How does a binder hold on to a helical surface crowded with carboxylates? This site on a spore coat protein mixes acidic side chains with small nonpolar patches, amides and an arginine, so a partner must reconcile charge, shape and the cost of displacing water. The binder here is a nanobody.

Target sequence: MATNVTQKDKTLNQIIDYCEKKMNDIGHDLDILEEHPEISDTVYTQLQGQVDAYEDIARKCRHLFGYSGQMPTEVPNQSEDAQ

Starting nanobody: QVQLVESGGGPVEAGGSLRLSCAASGRTKDIRVLAWFRQAPGKEREFLSVLSWKRNTISIADSVKGRFTMSRDPAKITVYLQMNGLKPEDTAVYYCAAARFLRSDGRLPPDEAKDWGQGTQVTVSS

This is the structural model for those sequences.
């Protein structure tokens, strides 16, 4: 069963990395909007909603690592990884 | 990394007021939000308030709305928590936190904070 656990961990990390990349890209859009406070909050709120979704997916993936009992190697560029 | 330093805690009598400060320094460019949390003994950290820095918007938890207010110093990256009408159940360690993102409901889950201060003790006696 070790092969299946290893492949699951690799897939979960790929999904986490994708989510974090999308959040970083949205972060750049938010930086632009924050320099223009006259722009409607609707667009800002929609982008916050997208970040919420990616964060929820990444959190779920990290929880699945915890369910298996062992965390894999650290995800690159993470300042912390919730246990 | 961002360093957060809280100050202003201490003992206070019930009904009294305290003003907490949190000063941020270091790599502050990526901070979008600064938030206040507290943790009473034996309990999980509780969200109290958050300020979205550049948009200057504030959200306050219902449990303390009307008694606690949050503000900022526009000249530096410093936020305050004004606590009025303090009660013994407000006794806790109060933490400042910084994050890159805020959830769309105006809250910051603790596991989404990047940086935390050391905390300042508030003790409310009757």
């Amino acid at each position: 069963m070790a092969t299946n656990v290893t492949q699951k961990d690799k897939t979960l990390n790929q999904i986490i990395d994708y989510c974090e990349k999308k959040m970083n890209d949205i972060g750049h859009d938010l930086d632009i909007l924050e320099e223009h406070p006259e722009i409607s909050d609707t667009v800002y709120t929609q982008l916050q909603g997208q970040v919420d979704a990616y964060e929820d997916i990444a959190r779920k993936c990290r929880h699945l690592f915890g369910y298996s009992g062992q965390m894999p190697t650290e995800v690159p560029n993470q300042s912390e990884d919730a246990q | 990394q961002v360093q957060l330093v809280e100050s202003g805690g201490g003992p206070v009598e019930a009904g009294g007021s305290l003003r907490l400060s949190c000063a941020a320094s270091g790599r502050t460019k990526d901070i979008r939000v600064l938030a206040w949390f507290r943790q009473a003994p034996g309990k999980e950290r509780e969200f109290l308030s958050v300020l979205s820095w550049k948009r200057n918007t504030i959200s306050i938890a219902d449990s303390v709305k009307g008694r606690f207010t949050m503000s900022r110093d526009p000249a530096k990256i410093t936020v305050y928590l004004q606590m009025n009408g303090l009660k013994p159940e407000d006794t806790a360690v109060y933490y400042c936190a910084a994050a890159r993102f805020l959830r769309s409901d105006g809250r910051l889950p603790p596991d989404e904070a990047k940086d935390w201060g050391q905390g300042t003790q508030v003790t409310v006696s009757s």

Every structure and outcome below is computed, so any statement about binding is a prediction from a modeled interface, not a measurement. Residues are numbered sequentially along each chain, without an antibody numbering scheme. Each round makes its substitutions in the nanobody, starting from the best design so far.

## Round 1: R103I

R103, in CDR3, rests on target D52 and pairs with D56, but also lies near the target's positive R59. What happens with a neutral isoleucine?

The variant underperforms in silico and has no reliable pose. The salt bridge is probably worth more than relief from the nearby like charge.

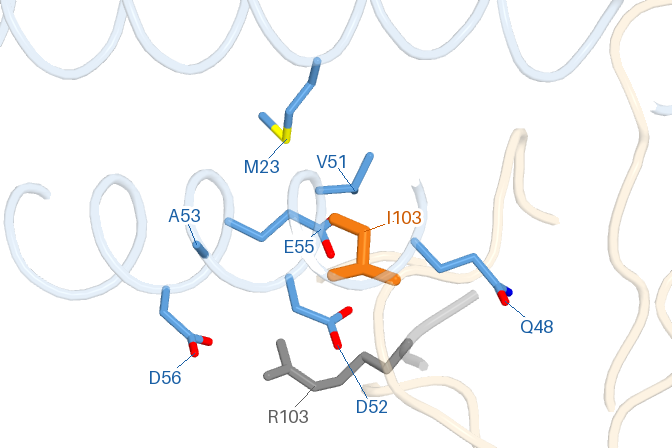
R103I laid onto the earlier pose near target D52, E55 and D56, with the old side chain gray, the new one orange and target residues blue. Throughout, dashed lines are the polar contacts of just the one model drawn; the text counts only contacts that most of the models share.

## Round 2: S104G

S104, also in CDR3, hydrogen bonds to target D52 through both backbone and side chain. Can glycine stand in?

It ranks worse, and its placement is uncertain. Glycine lacks the hydroxyl and loosens the backbone, either of which could weaken the hold on D52.

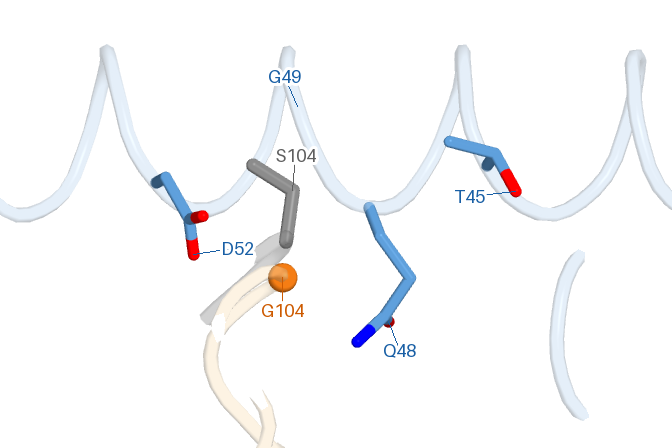
S104G with target T45, Q48, G49 and D52.

## Round 3: D111W

D111 in CDR3 forms a salt bridge with target R59. How does a large aromatic ring compare?

Computed binding goes up sharply, and D111W is carried forward. The tryptophan packs on R59. Binder E112 loses its own bridge to R59, while binder R103 no longer sits near that like charge. A broad ring against arginine may repay more than exposed ion pairs, which compete with water.

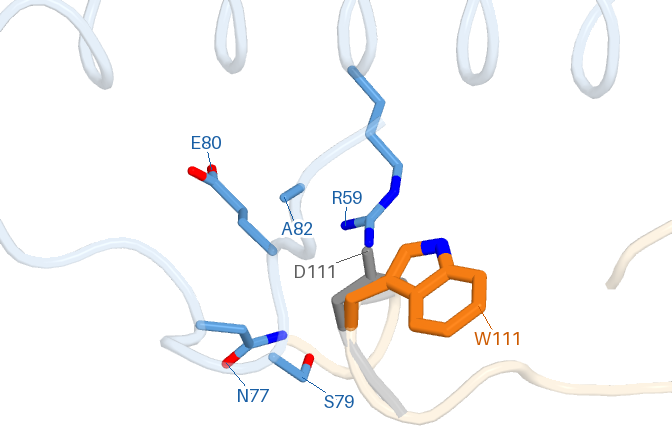
D111W with target R59, N77, S79 and E80.

## Round 4: F101I and S104N

F101 in CDR3 lies against target M23, G27, L30 and V51, while S104 bonds to D52 and now also touches Q48. Will isoleucine and asparagine serve?

The pair ranks far worse, with no dependable pose. Isoleucine may cover the nonpolar patch poorly, or asparagine may crowd D52, but their effects cannot be separated.

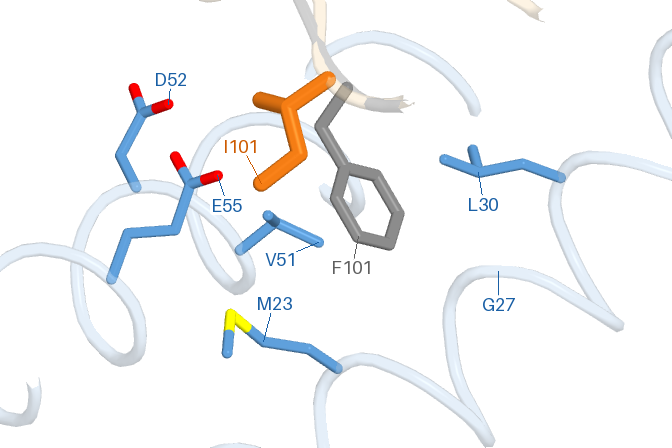
F101I laid onto the earlier pose, with target M23, G27, L30 and V51.

## Round 5: L102Y and S104G

L102 only grazes target Q48 and D52, the residues S104 engages. What if tyrosine takes the first position and glycine the second?

This design underperforms badly in silico, and the model cannot place it with confidence. S104G already fared poorly alone, so the tyrosine's part is unclear.

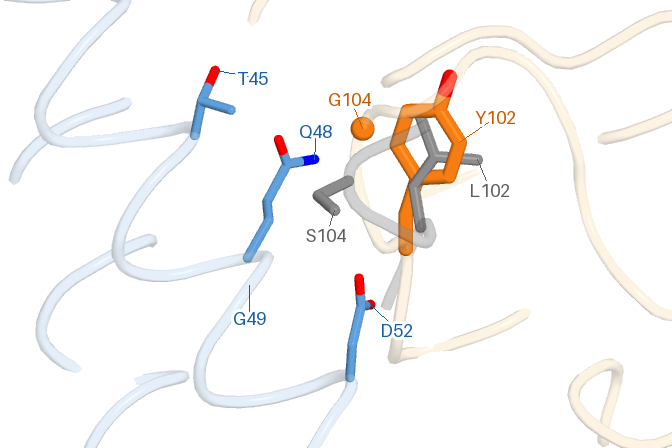
S104G and L102Y laid onto the earlier pose, with target Q48 and D52.

## Round 6: K54R

K54 in CDR2 leans on target E34 and pairs with E35. Does it matter which base sits here?

Computed binding drops steeply. The arginine still packs on E34 and now bridges to it instead of E35. Binder R32 already pairs with E34, so the new bridge may be redundant, though the contacts hardly explain so large a fall.

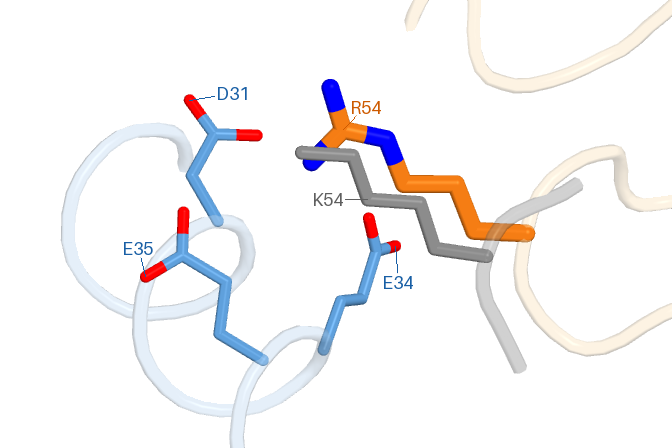
K54R with target D31, E34 and E35.

## Round 7: F101P and R103Q

F101 covers the nonpolar patch around target L30, and R103 now pairs with both E55 and D56. What do proline and glutamine make of these roles?

They rank far worse, and no trustworthy pose emerges. The loop loses a ring and a charge while its backbone stiffens, and any of these could be responsible.

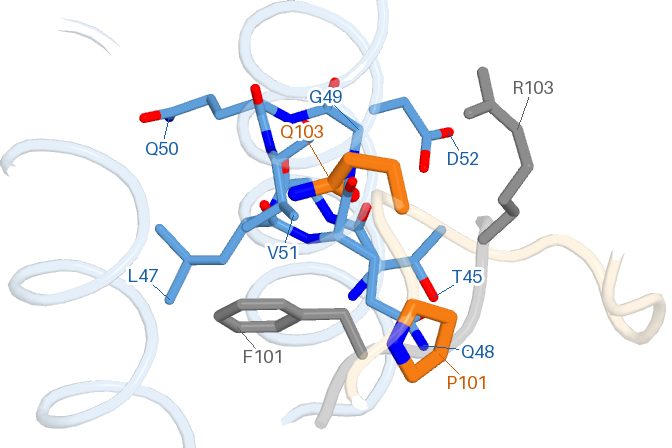
F101P and R103Q laid onto the earlier pose, with target residues T45 through D52.

## Round 8: R55S and S104R

R55 in CDR2 packs on target E34 and Y44 and pairs with D41, while S104 bonds to D52. Suppose the two swap side chains?

The swap underperforms by a wide margin in silico, leaving the pose unresolved. Net charge is unchanged, which suggests that where a charge sits, and whether it fits, matters too.

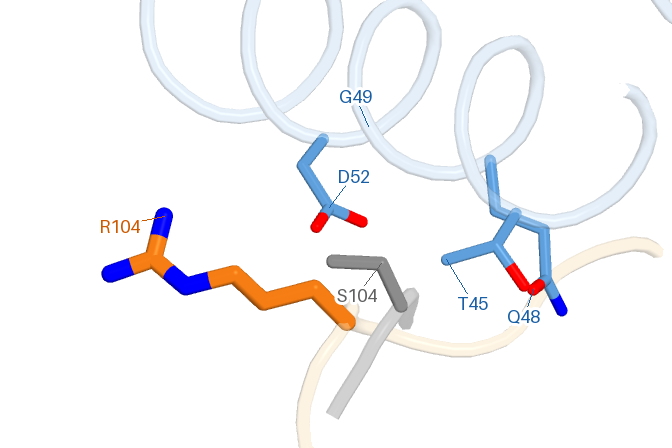
S104R laid onto the earlier pose, with target T45, Q48, G49 and D52.

## Round 9: S104R and W111R

S104 sits against target Q48 and D52, and W111 against R59. How does this acidic target take to an arginine at each?

Computed binding falls a long way, without a credible pose. R104 may be too bulky, and R111 would face another positive charge.

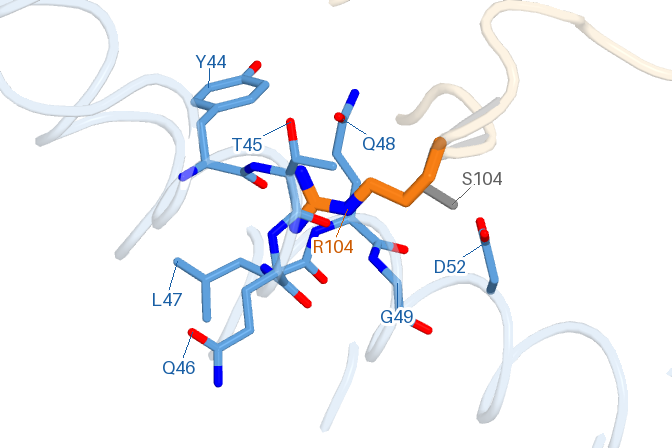
S104R laid onto the earlier pose, with target Y44, Q48 and D52.

## Round 10: R55E and W111D

R55 pairs with target D41, and W111 lies on R59. What follows if both become acids?

The design ranks far worse. The nanobody adopts a different pose, in which its E55 pairs with target R59 and its D111 makes no lasting contact. Repulsion from D41 and loss of the ring could both disfavor the earlier arrangement.

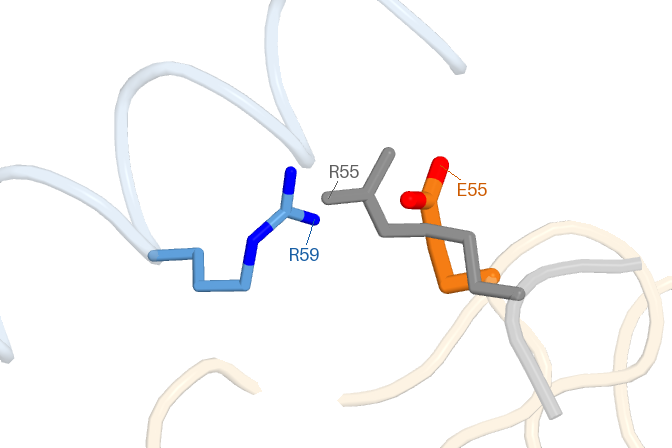
R55E with target R59, the old binder laid onto the new pose.

## Round 11: R100Y and L102H

R100 in CDR3 packs against and hydrogen bonds to target N24, while L102 brushes Q48 and D52. How do two polar rings fare?

They underperform heavily in silico, and the pose is uncertain. Disrupting the N24 bond is a plausible cause, although histidine may contribute.

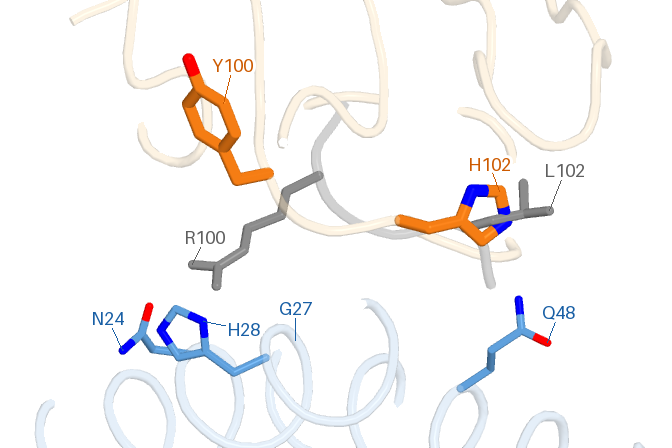
L102H and R100Y with target N24, G27, H28 and Q48.

## Round 12: R55E and R107T

R55 meets target E34, D41 and Y44, whereas R107 in CDR3 has no persistent target contact. Can they become glutamate and threonine?

Computed binding goes down markedly, and no pose is convincing. An acid between E34 and D41 is the likelier problem, but R107T has not been tested alone.

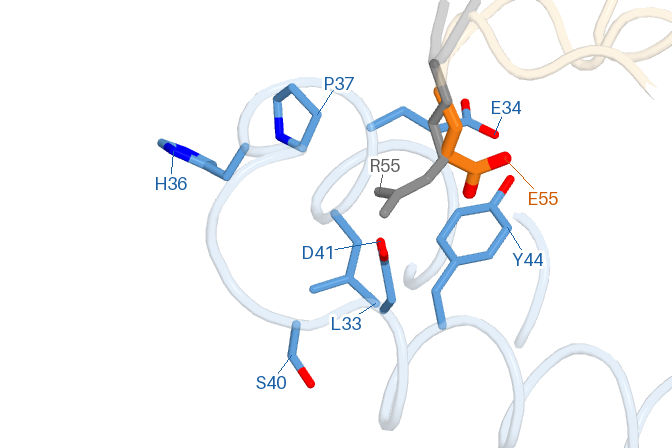
R55E laid onto the earlier pose, with target E34, D41 and Y44.

## Round 13: E112G

Binder E112 touches target E55 and sits near the negative charges of both E55 and D56. What does removing its side chain do?

The variant ranks far worse and cannot be docked reliably. Charge alone would suggest the opposite. Perhaps the packing matters, or glycine leaves CDR3 too flexible.

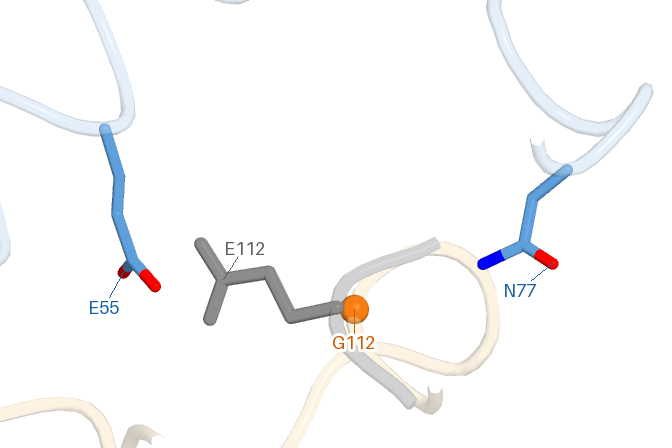
E112G laid onto the earlier pose, with target E55 and N77.

## Round 14: S104G

S104 touches target Q48 and bonds to D52. How does glycine alone fare now that W111 is present?

It underperforms greatly in silico, again with no secure pose. The tryptophan apparently cannot make up for the missing serine.

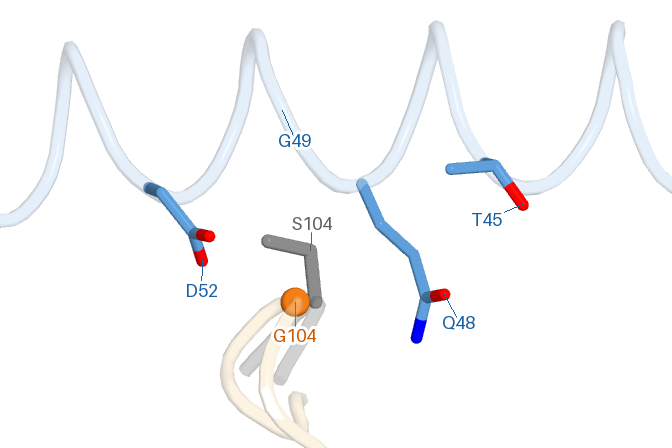
S104G with target T45, Q48, G49 and D52.

## Round 15: W53L and D105S

Neither W53 in CDR2 nor D105 in CDR3 keeps a regular contact with the target. Do leucine and serine make any difference?

The design ranks better, and both substitutions are carried forward. Neither new residue holds a contact either, but binder L102 gains a backbone hydrogen bond to target Q48, while binder K54 loses its bridge to E35. The loops may settle differently, or shedding an acid may suit this negative surface. Neither substitution can be credited alone.

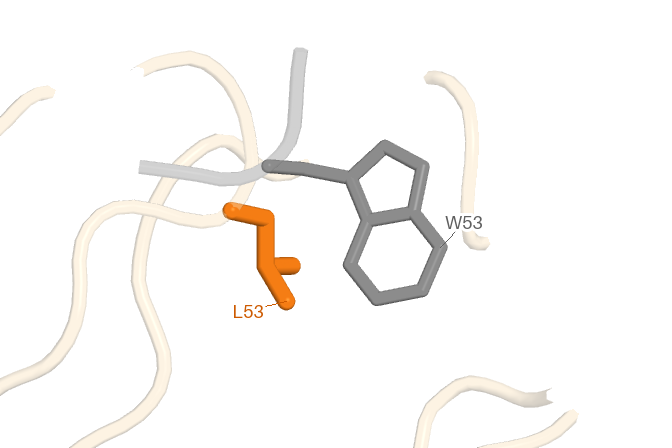
W53L, with no target residue close enough to be drawn.

## Round 16: L102E

L102 now bonds to target Q48 through its backbone. Is its side chain free to become glutamate?

Computed binding declines sharply, and the pose becomes doubtful. The backbone bond needs no particular side chain in principle, but an acid near target D52 could displace the loop.

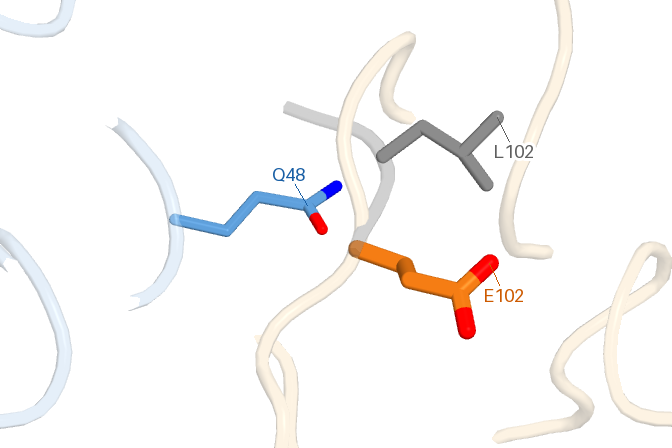
L102E with target Q48.

## Round 17: R107Y and W111E

R107 makes no sustained target contact, and W111 packs on target R59. What about tyrosine and glutamate, respectively?

This pair ranks far worse. Y107 finds no steady partner, while E111 both packs on and pairs with R59. Binder R103 is near R59 again, and the L102 bond to Q48 disappears. This fits a preference for the ring at 111, though R107Y may share the blame.

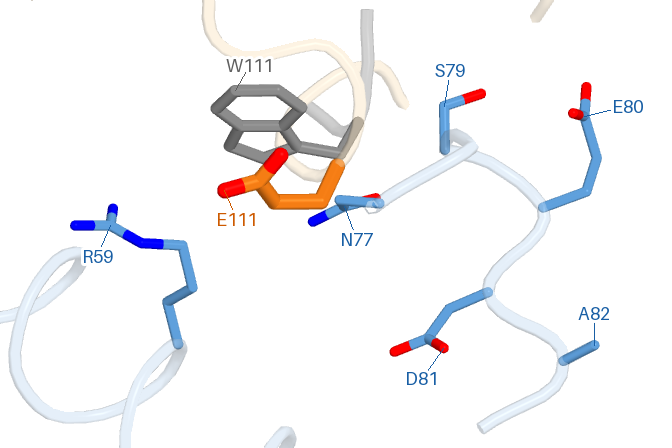
W111E with target R59, N77, S79 and E80.

## Round 18: R32N and S104Q

R32 in CDR1 pairs with target D31 and E34, touches L30 and bonds to the G27 backbone. S104 holds D52. Can neutral amides replace them?

In silico they underperform severely, with no well-defined pose. Asparagine lacks arginine's reach and charge, and glutamine may be too long for the serine's place.

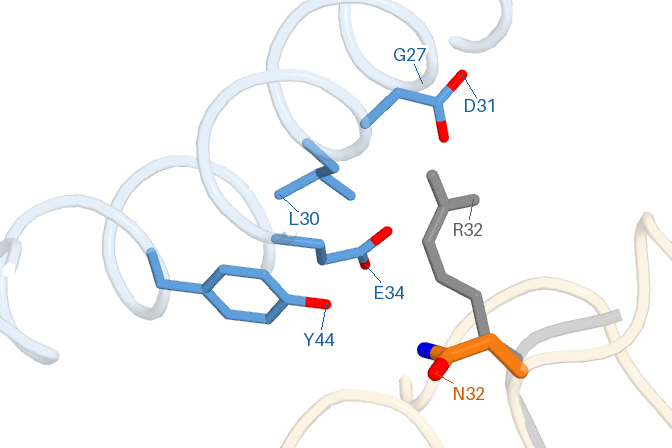
R32N laid onto the earlier pose, with target G27, L30, D31 and E34.

## Round 19: S104G and W111D

S104 engages target Q48 and D52, and W111 covers R59. How do glycine and the original aspartate work together?

Computed binding goes far down. G104 keeps only the backbone bond to D52. Binder D111 and E112 pair with R59 again, while binder R103 nears R59 and stops packing on D52. The restored bridges seem a poor exchange for the hydroxyl and the ring.

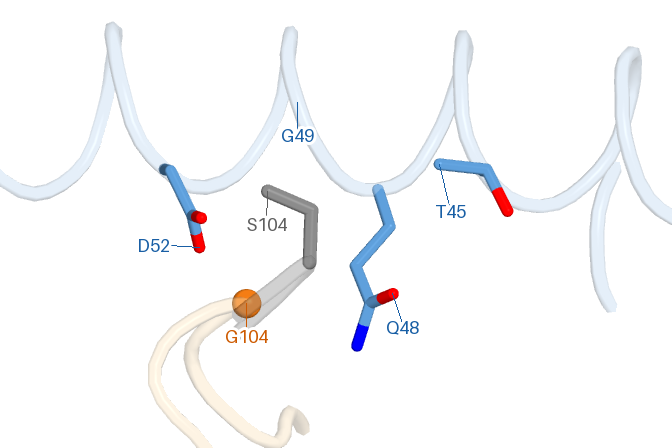
S104G with target T45, Q48, G49 and D52.

## What the target asks of a binder

The best design overall comes from round 15 and carries W53L, D105S and D111W. It ranks far better than the start, with moderate confidence in its predicted interface.

Final nanobody: QVQLVESGGGPVEAGGSLRLSCAASGRTKDIRVLAWFRQAPGKEREFLSVLSLKRNTISIADSVKGRFTMSRDPAKITVYLQMNGLKPEDTAVYYCAAARFLRSSGRLPPWEAKDWGQGTQVTVSS

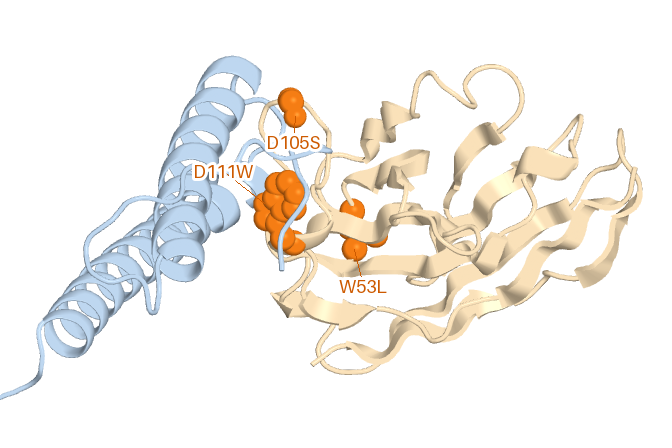
The final complex, with the target pale blue, the binder pale orange and side chains that differ from the start as orange spheres.

The predictions favor precisely placed bases on the binder: R32 at target D31 and E34, K54 against E34, R55 at D41 and Y44, and R103 at D56. They also favor keeping R100 bonded to target N24 and the F101 ring over target M23, G27, L30 and V51. Binder positions 32, 55, 100 and 101 were changed only alongside others, so their individual importance is less certain.

Against target Q48 and D52, the preferred binder residues are a leucine at 102 and a small, hydrogen-bonding serine at 104. Against target R59, tryptophan at 111 is favored over a complementary acid. L53 and S105 help as a pair, apparently indirectly.

The predictions argue against acids at binder positions 55 and 102, glycine at 104 or 112, isoleucine at 103 and even the conservative K54R. A binder is expected to do best here by matching charge locally while preserving its packing and loop shape.